# Designing a minibinder against an RsmI HTH domain-containing protein

The target is an RsmI HTH domain-containing protein from Hyphomicrobiales, possibly a single domain of it.

Target sequence: MLAGLPTDRFFFEGFLPPKAAARRGRLTELASIPGTLVFFESPRRLAEMLSDAAGVLGERPGAVARELTKFYETVRRGPLSTLAAHYEGEEEARGEIVVVIGPPGAETEAAAGDAVGERLRIALADLSLKEAVAQVAAETGQPRRKVYARALELTRETP

The site lies mostly on β-strands, where the target presents aromatic F10, F11, F12 and F40 and aliphatic A63, A65, V75, V98 and V100. Its charged residues include D8, E67, E73, R77 and E96.

The 87-residue binder starts as: QAAAAAGGRFSRFIFSRDNPRELADYFKENGAVSLAQLEILVRALEEILKEAREQGAPDAETLERILRGFKKVYELMKEEAEAERRQ

Co-folded model of the target and the binder:
């Protein structure tokens, strides 16, 4: 894990494996890379790829650029699950597709901060700081250091 | 050859301050990305950036830096392809 990395880093994978199990396995390997993920995809696999990415990576912001013609390229941005739903059932287009998926942390940390903060308030009513952090980290799957940092913020807010 | 193809599918790298020349050489030597694919990628990123700016998306500056990196690589590969044709 590379702490303190600039947000302008990216990782270019090219095409993911075509078979669903291998594709999900590869996405799992990519999930912790601290940078923007860039892929090519085919129209036939786009919806399935986006669905697998949403399941493995969560609700990261994504973007899809479809090359229908040189004059009428289309771009759609949104959370991965929304993009997956949009392209499900669409007719296949010609050409290559570029998929961009945001890095881990921004959306996940914001969501974790909200859920983590709510759970911490409940836990701190009955538990020590250390016990509350351990419990909430286990419940949310968030790193203990981030849960602890949030707990310190809440303690300062409460007094 | 098969190992090179596997490496091509593993065309994964992290740019921050990487030398665009090293990346261009990697793409050419491993056959990981053709000049045509790189052109498509640059055009797609340009359109994604345009849409991000129109929406006021907070990641527009990050997308711009990514695009600039790929553009530098594209120009280096294009210049070398043209030079090779003159021989």
């Amino acid at each position: 894990m590379l702490a303190g990395l600039p947000t302008d880093r990216f990782f270019f994978e090219g095409f993911l494996p075509p078979k669903a199990a291998a594709r999900r396995g590869r996405l799992t390997e990519l999930a912790s890379i601290p940078g923007t993920l860039v892929f090519f995809e085919s129209p036939r696999r786009l919806a399935e790829m986006l669905s697998d990415a949403a399941g493995v990576l969560g609700e990261r912001p994504g973007a899809v650029a479809r090359e229908l013609t040189k004059f009428y390229e289309t771009v759609r941005r949104g959370p991965l699950s929304t993009l997956a739903a949009h392209y499900e059932g669409e007719e296949e287009a010609r050409g290559e597709i570029v998929v961009v998926i945001g890095p881990p942390g921004a959306e996940t940390e914001a969501a974790a901060g909200d859920a983590v903060g709510e759970r911490l308030r409940i836990a701190l009513a009955d538990l020590s700081l250390k016990e509350a952090v351990a419990q909430v980290a286990a419940e949310t799957g968030q790193p203990r250091r981030k849960v602890y940092a949030r707990a310190l913020e809440l303690t300062r807010e409460t007094p | 050859q098969a190992a090179a193809a596997a490496g091509g599918r593993f065309s994964r790298f992290i740019f921050s301050r990487d030398n665009p020349r090293e990346l261009a050489d990697y793409f050419k030597e491993n056959g990981a990305v053709s000049l045509a694919q790189l052109e498509i990628l640059v055009r797609a990123l340009e359109e994604i950036l345009k849409e991000a700016r129109e929406q006021g998306a907070p990641d527009a500056e990050t997308l711009e830096r990514i695009l600039r990196g790929f553009k530098k690589v594209y120009e280096l590969m294009k210049e070398e392809a043209e030079a090779e044709r003159r021989q």

It meets the site with helix 2, helix 3 and its loops. All structures and binding outcomes here are computed, and none has been tested by experiment. Each variant is made from, and compared with, the best design so far, called the reference. Edits always refer to the binder.

## The helices over the sheet

How would L41W change the interaction with the target? It is predicted to weaken it greatly. In helix 2, the binder's L41 nestles against target F12, F40 and V98, whereas the tryptophan variant has no reliable placement on the target. The larger ring system probably does not fit this space. The starting design remains the reference.

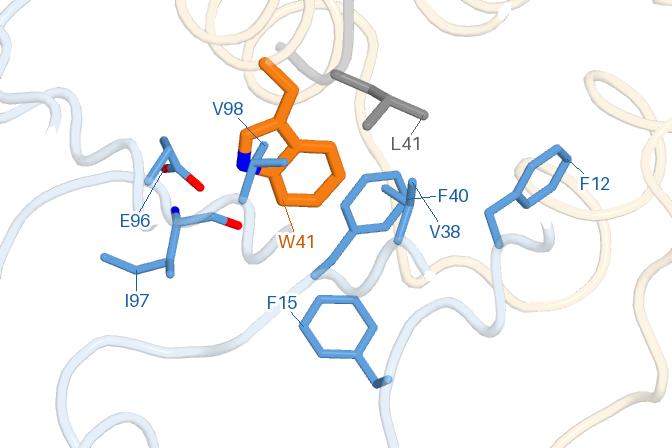
L41W beside target F12, F40 and V98, with the old side chain gray, the new one orange and the target blue. The close-ups each come from a single predicted structure, whose polar contacts are dashed; the discussion ignores those that don't recur across predictions.

Is the interaction likely to be reinforced by R43E with R65I? No, it is likely undermined, and the pair is dropped. The binder's R43, in helix 2, only grazes target E73, while its R65, in helix 3, forms a salt bridge with target D8. The variant finds no dependable binding position. Losing that bridge or putting an acid near E73 could each hurt, but the effects cannot be separated.

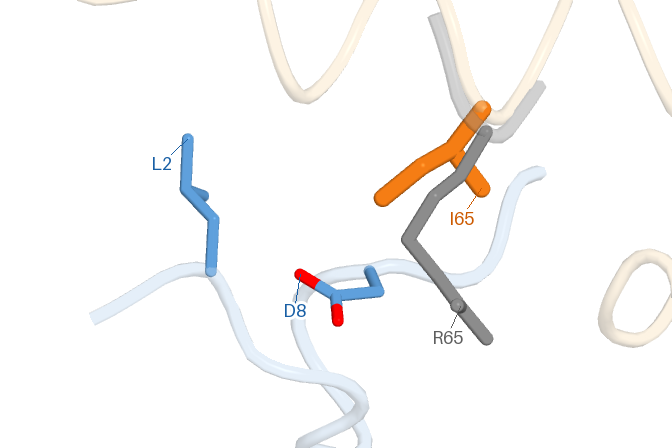
R65I with target L2 and D8.

## The N-terminal loop and the acidic patch

Are S11A and F13W together tolerated without loss of affinity? No, predicted affinity falls sharply, so the reference stands. In the binder's loop, S11 has no lasting contact and F13 just brushes target F10, F11 and F12. The variant cannot be placed with confidence. Tryptophan may crowd the loop, though such light contacts explain little.

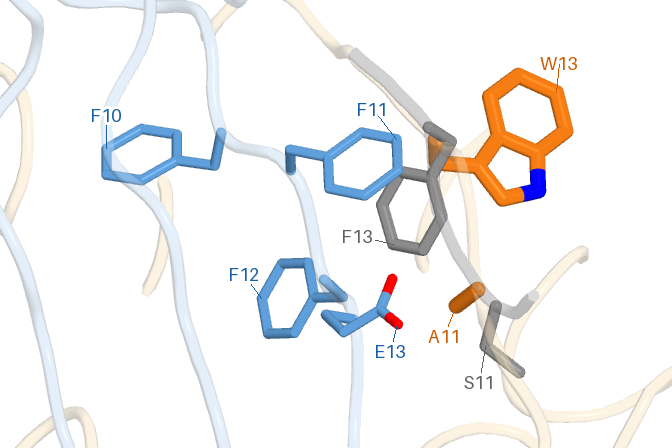
F13W and S11A near target F10, F11, F12 and E13.

Would I40R likely compromise the binder's hold on the target? Unlikely; the hold would probably tighten. In helix 2, isoleucine simply rests against target E96. Arginine lies along target E67 and E96, hydrogen-bonds to the backbone of A65 and E96, and forms a salt bridge with E73. A long, positive side chain appears well suited to this acidic patch.

Elsewhere, binder R43 gains a salt bridge with target E67, binder S11 meets target F11, and the close approach of like charges between binder E47 and target E73 disappears. I40R is carried forward.

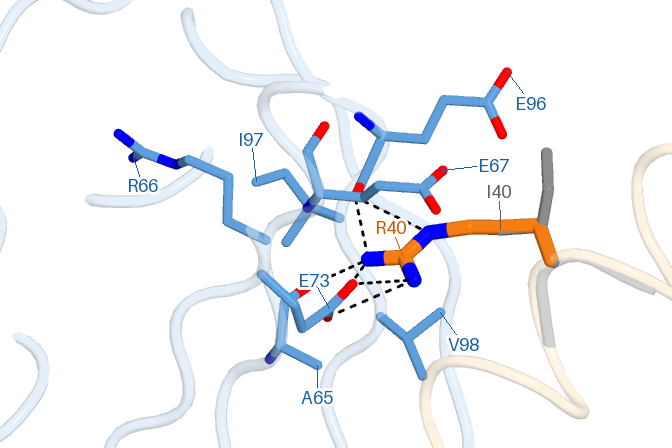
I40R among target A65, E67, E73 and E96.

## The strand edge and helix 2

Up, down or flat: binding after R9V with R12P? Flat, by prediction. Binder position 9 trades glancing contacts with target F15 and P17 for one with E13. Proline, which has no amide hydrogen, loses the backbone hydrogen bond that binder R12 makes with target F12 and only skims F11. Binder I14 also loses its hold on target F10, and binder F15 leaves target R9. These loop contacts seem dispensable, but the pair brings no gain and is not kept.

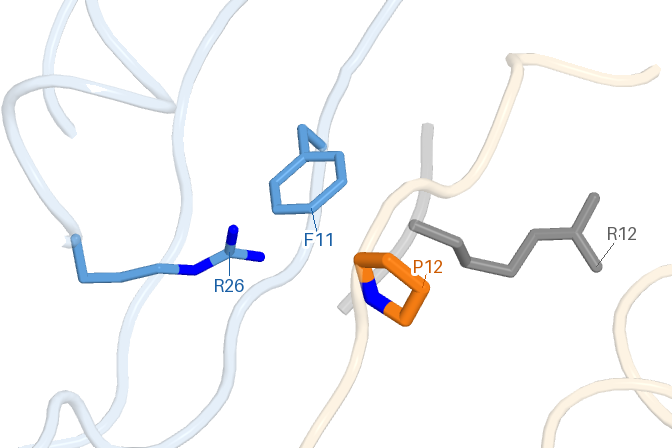
R9V with R12P, showing position 12 near target F11 and R26.

How would S11V with I48M change the interaction? It is expected to weaken it severely. Binder S11 now touches target F11 and hydrogen-bonds to E13 and R26, bonds that a valine side chain cannot make. In helix 2, I48 fits against target A63, A65, V75 and V100, where a longer, more flexible methionine may sit poorly. No trustworthy complex emerges, and either edit could be responsible. Both are discarded.

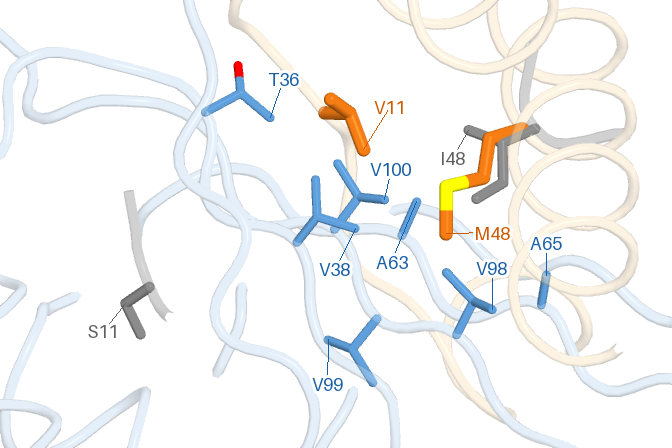
S11V with I48M, showing position 48 near target A63, A65 and V100.

Is the interaction likely to be reinforced by S11A alone? No, it is likely left as is, and so is the reference. Alanine gives up the hydrogen bonds to target E13 and R26, keeping only a faint touch on F11. The serine hydroxyl therefore seems unimportant. This casts suspicion on F13W and I48M in the earlier pairs, although neither is tested alone and valine is bulkier than alanine.

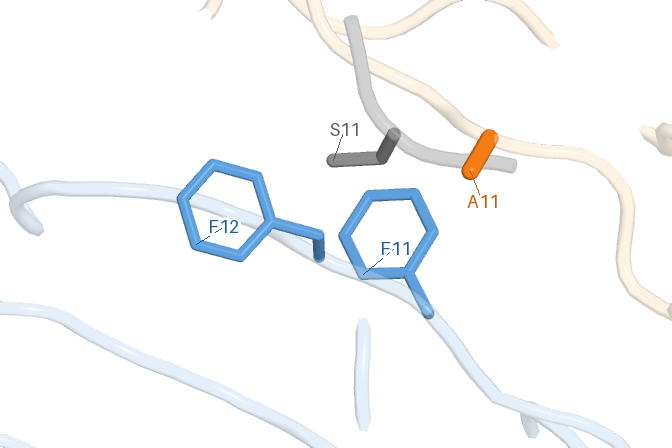
S11A beside target F11 and F12.

Are F13L and E47A together tolerated without loss of affinity? Yes, and predicted affinity even improves. In the loop, leucine touches target F11 and I33 just as phenylalanine does. In helix 2, alanine keeps glutamate's contact with target E73. Binder Q37 gains a hydrogen bond to target E96, while binder S11 and R40 stop packing against target F11 and E96, respectively.

Removing an acid beside target E73 is a plausible benefit, but neither edit can be credited alone. Both enter the reference.

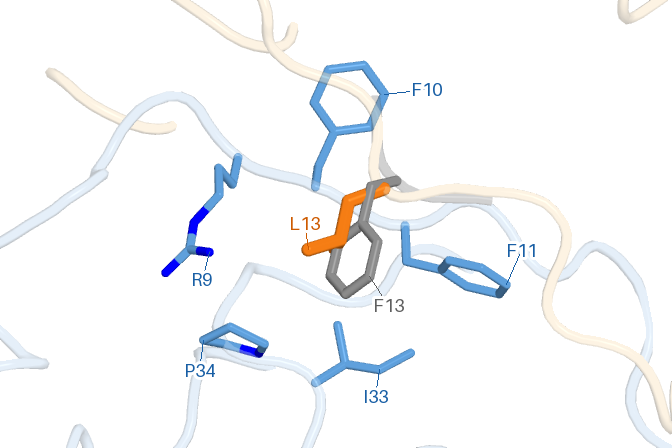
F13L with E47A, showing position 13 near target F11 and I33.

Would F10E with I14N likely compromise the hold? Unlikely; it probably stays the same. The binder's F10 rests on target F11 and R26, whereas glutamate scarcely reaches R26. Asparagine loses the packing and backbone hydrogen bond between binder I14 and target F10, and binder L13 leaves target I33. That two hydrophobic residues can turn polar suggests this loop contributes little. The reference is unchanged.

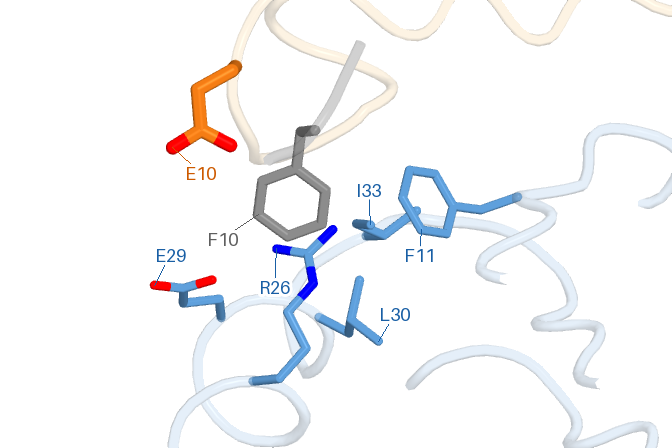
F10E with I14N, showing position 10 near target F11 and R26.

## Helix 3

Up, down or flat: binding after G69I? Up, in the prediction. Glycine in helix 3 makes no stable contact, while isoleucine reaches the ring of target F10, which binder I66 and F70 also cover in the starting design. The added hydrophobic burial is the likely reason, and replacing glycine may also steady the helix. The gain comes even though binder L13 loses target I33 and binder A52 loses target R77. G69I is kept.

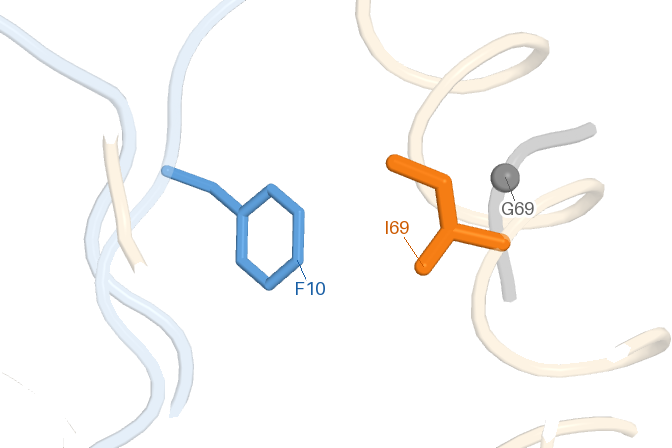
G69I against target F10.

## Along the N-terminal loop

How would A5I change the interaction? It likely wouldn't change it. Neither residue at this loop position engages the target consistently, so the extra hydrophobic bulk presumably has nothing to bury against. A salt bridge between binder R65 and target D8 reappears without shifting the outcome. The edit is set aside.

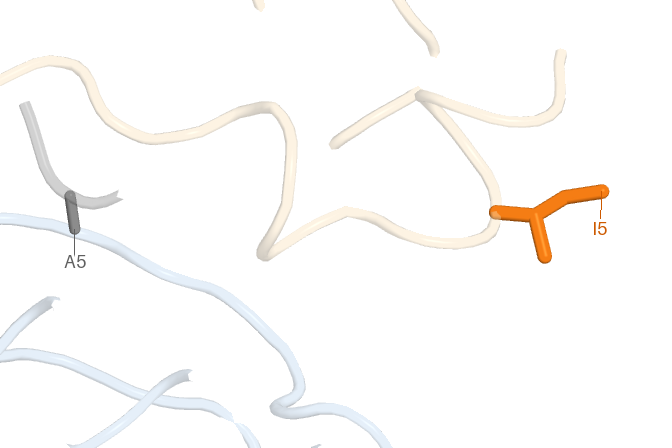
A5I, with no target residue close enough to draw.

Is the interaction likely to be reinforced by F10L? No, it is likely left as is. The binder's F10 now leans on target F12, and leucine loses that contact without finding another. The ring seems to add little, and the reference stays.

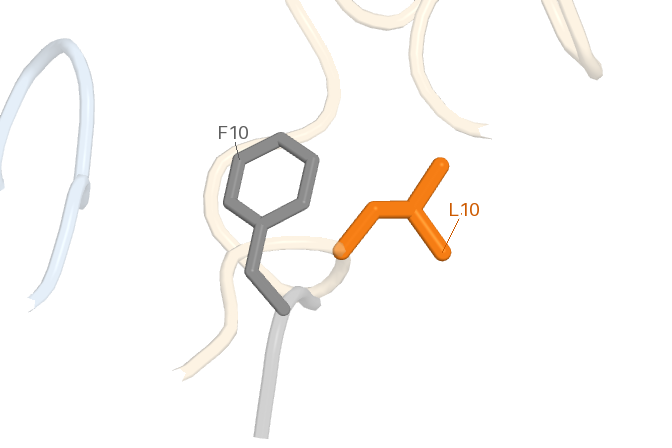
F10L, with no target residue close enough to draw.

Is F10I tolerated without loss of affinity? Yes, with predicted affinity unchanged. Isoleucine also leaves target F12 and merely brushes E13 and R26. As with leucine, the position appears permissive, and the edit is not adopted.

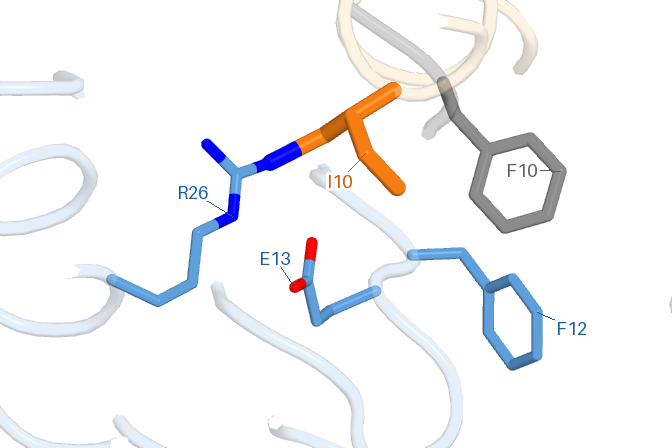
F10I near target F12, E13 and R26.

Would S11A likely compromise the hold of the present reference? Unlikely; the hold probably stays the same. Serine's light touch on target F11 vanishes, while binder L13 settles against that residue. The hydroxyl again looks optional, and the reference keeps its serine.

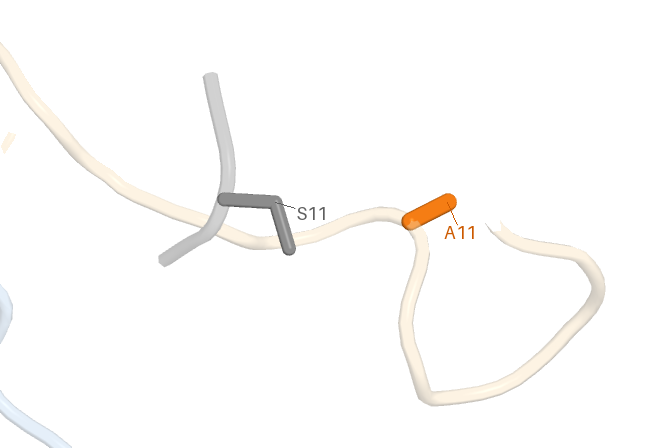
S11A, with no target residue close enough to draw.

Up, down or flat: binding after R9V with R12P on this reference? The prediction is flat. Neither arginine now has a persistent contact, and valine and proline only graze target R26 and F11, respectively. Little seems to be lost or gained, and the pair is left out.

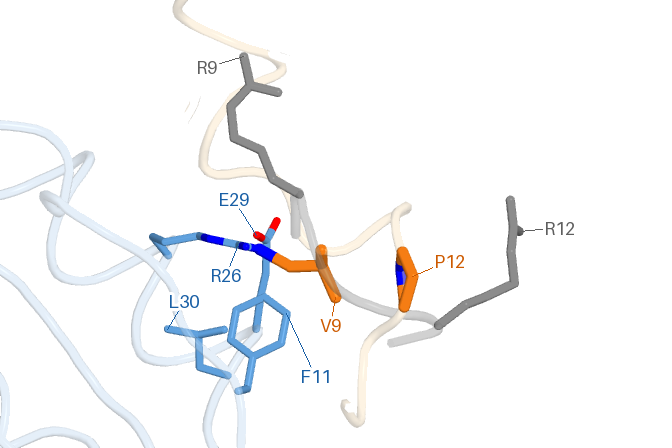
R9V and R12P near target F11, R26, E29 and L30.

How would R12P alone change the interaction? It likely wouldn't. Neither arginine nor proline holds a contact here, and binder F10 picks up target I33 to no evident effect. The loop apparently accommodates a more rigid backbone without benefiting, so the reference stands.

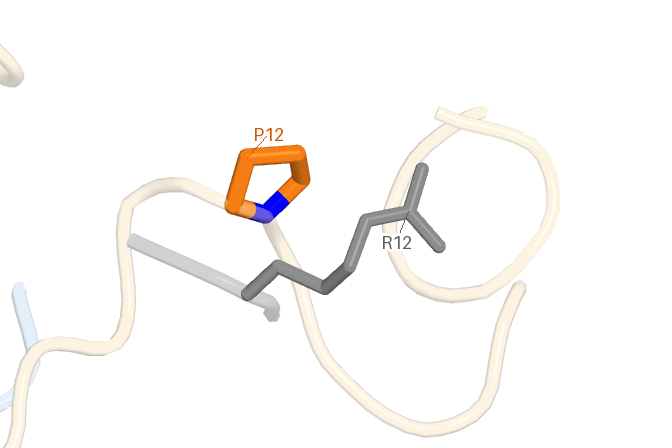
R12P, with no target residue close enough to draw.

## The whole interface

The best design carries F13L, I40R, E47A and G69I. It is predicted to bind far better than the start, with a confidently modelled interface.

Final sequence: QAAAAAGGRFSRLIFSRDNPRELADYFKENGAVSLAQLERLVRALEAILKEAREQGAPDAETLERILRIFKKVYELMKEEAEAERRQ

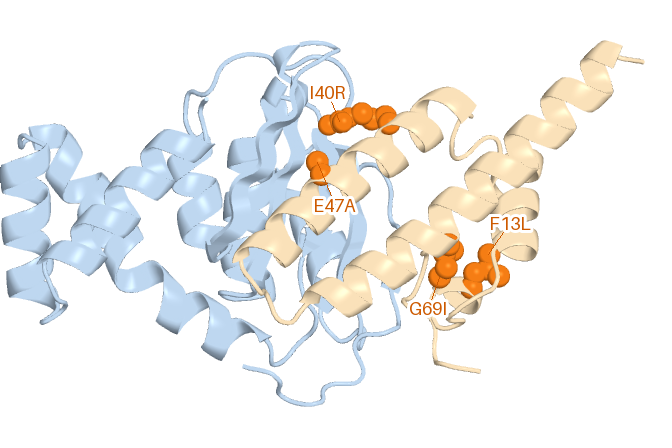
The final complex, with the target pale blue, the binder pale orange and the changed side chains as orange spheres.

The predictions favor closely fitted hydrophobic side chains over the target's sheet. Binder L41 sits on target F12, F40 and V98, binder A44 on V98, and binder I48 on A63, A65 and V75. From helix 3, binder I66, I69 and F70 cover target F10, with isoleucine preferred to glycine at 69.

Around this core, they favor complementary charge. Binder R40 pairs with target E73 and bonds to nearby backbone, binder R43 pairs with target E67, and binder Q37 hydrogen-bonds to target E96. Binder R17 and R65 meet target D8, while binder E51, Q55 and D59 meet target R77. Alanine at binder 47 and leucine at 13 are favored as a pair.

The predictions argue against tryptophan at 41 and against the combinations R43E with R65I, S11A with F13W, and S11V with I48M. The other substitutions tried at binder positions 5, 9 to 12 and 14 leave modelled binding about level, so the helices look the more rewarding place to work.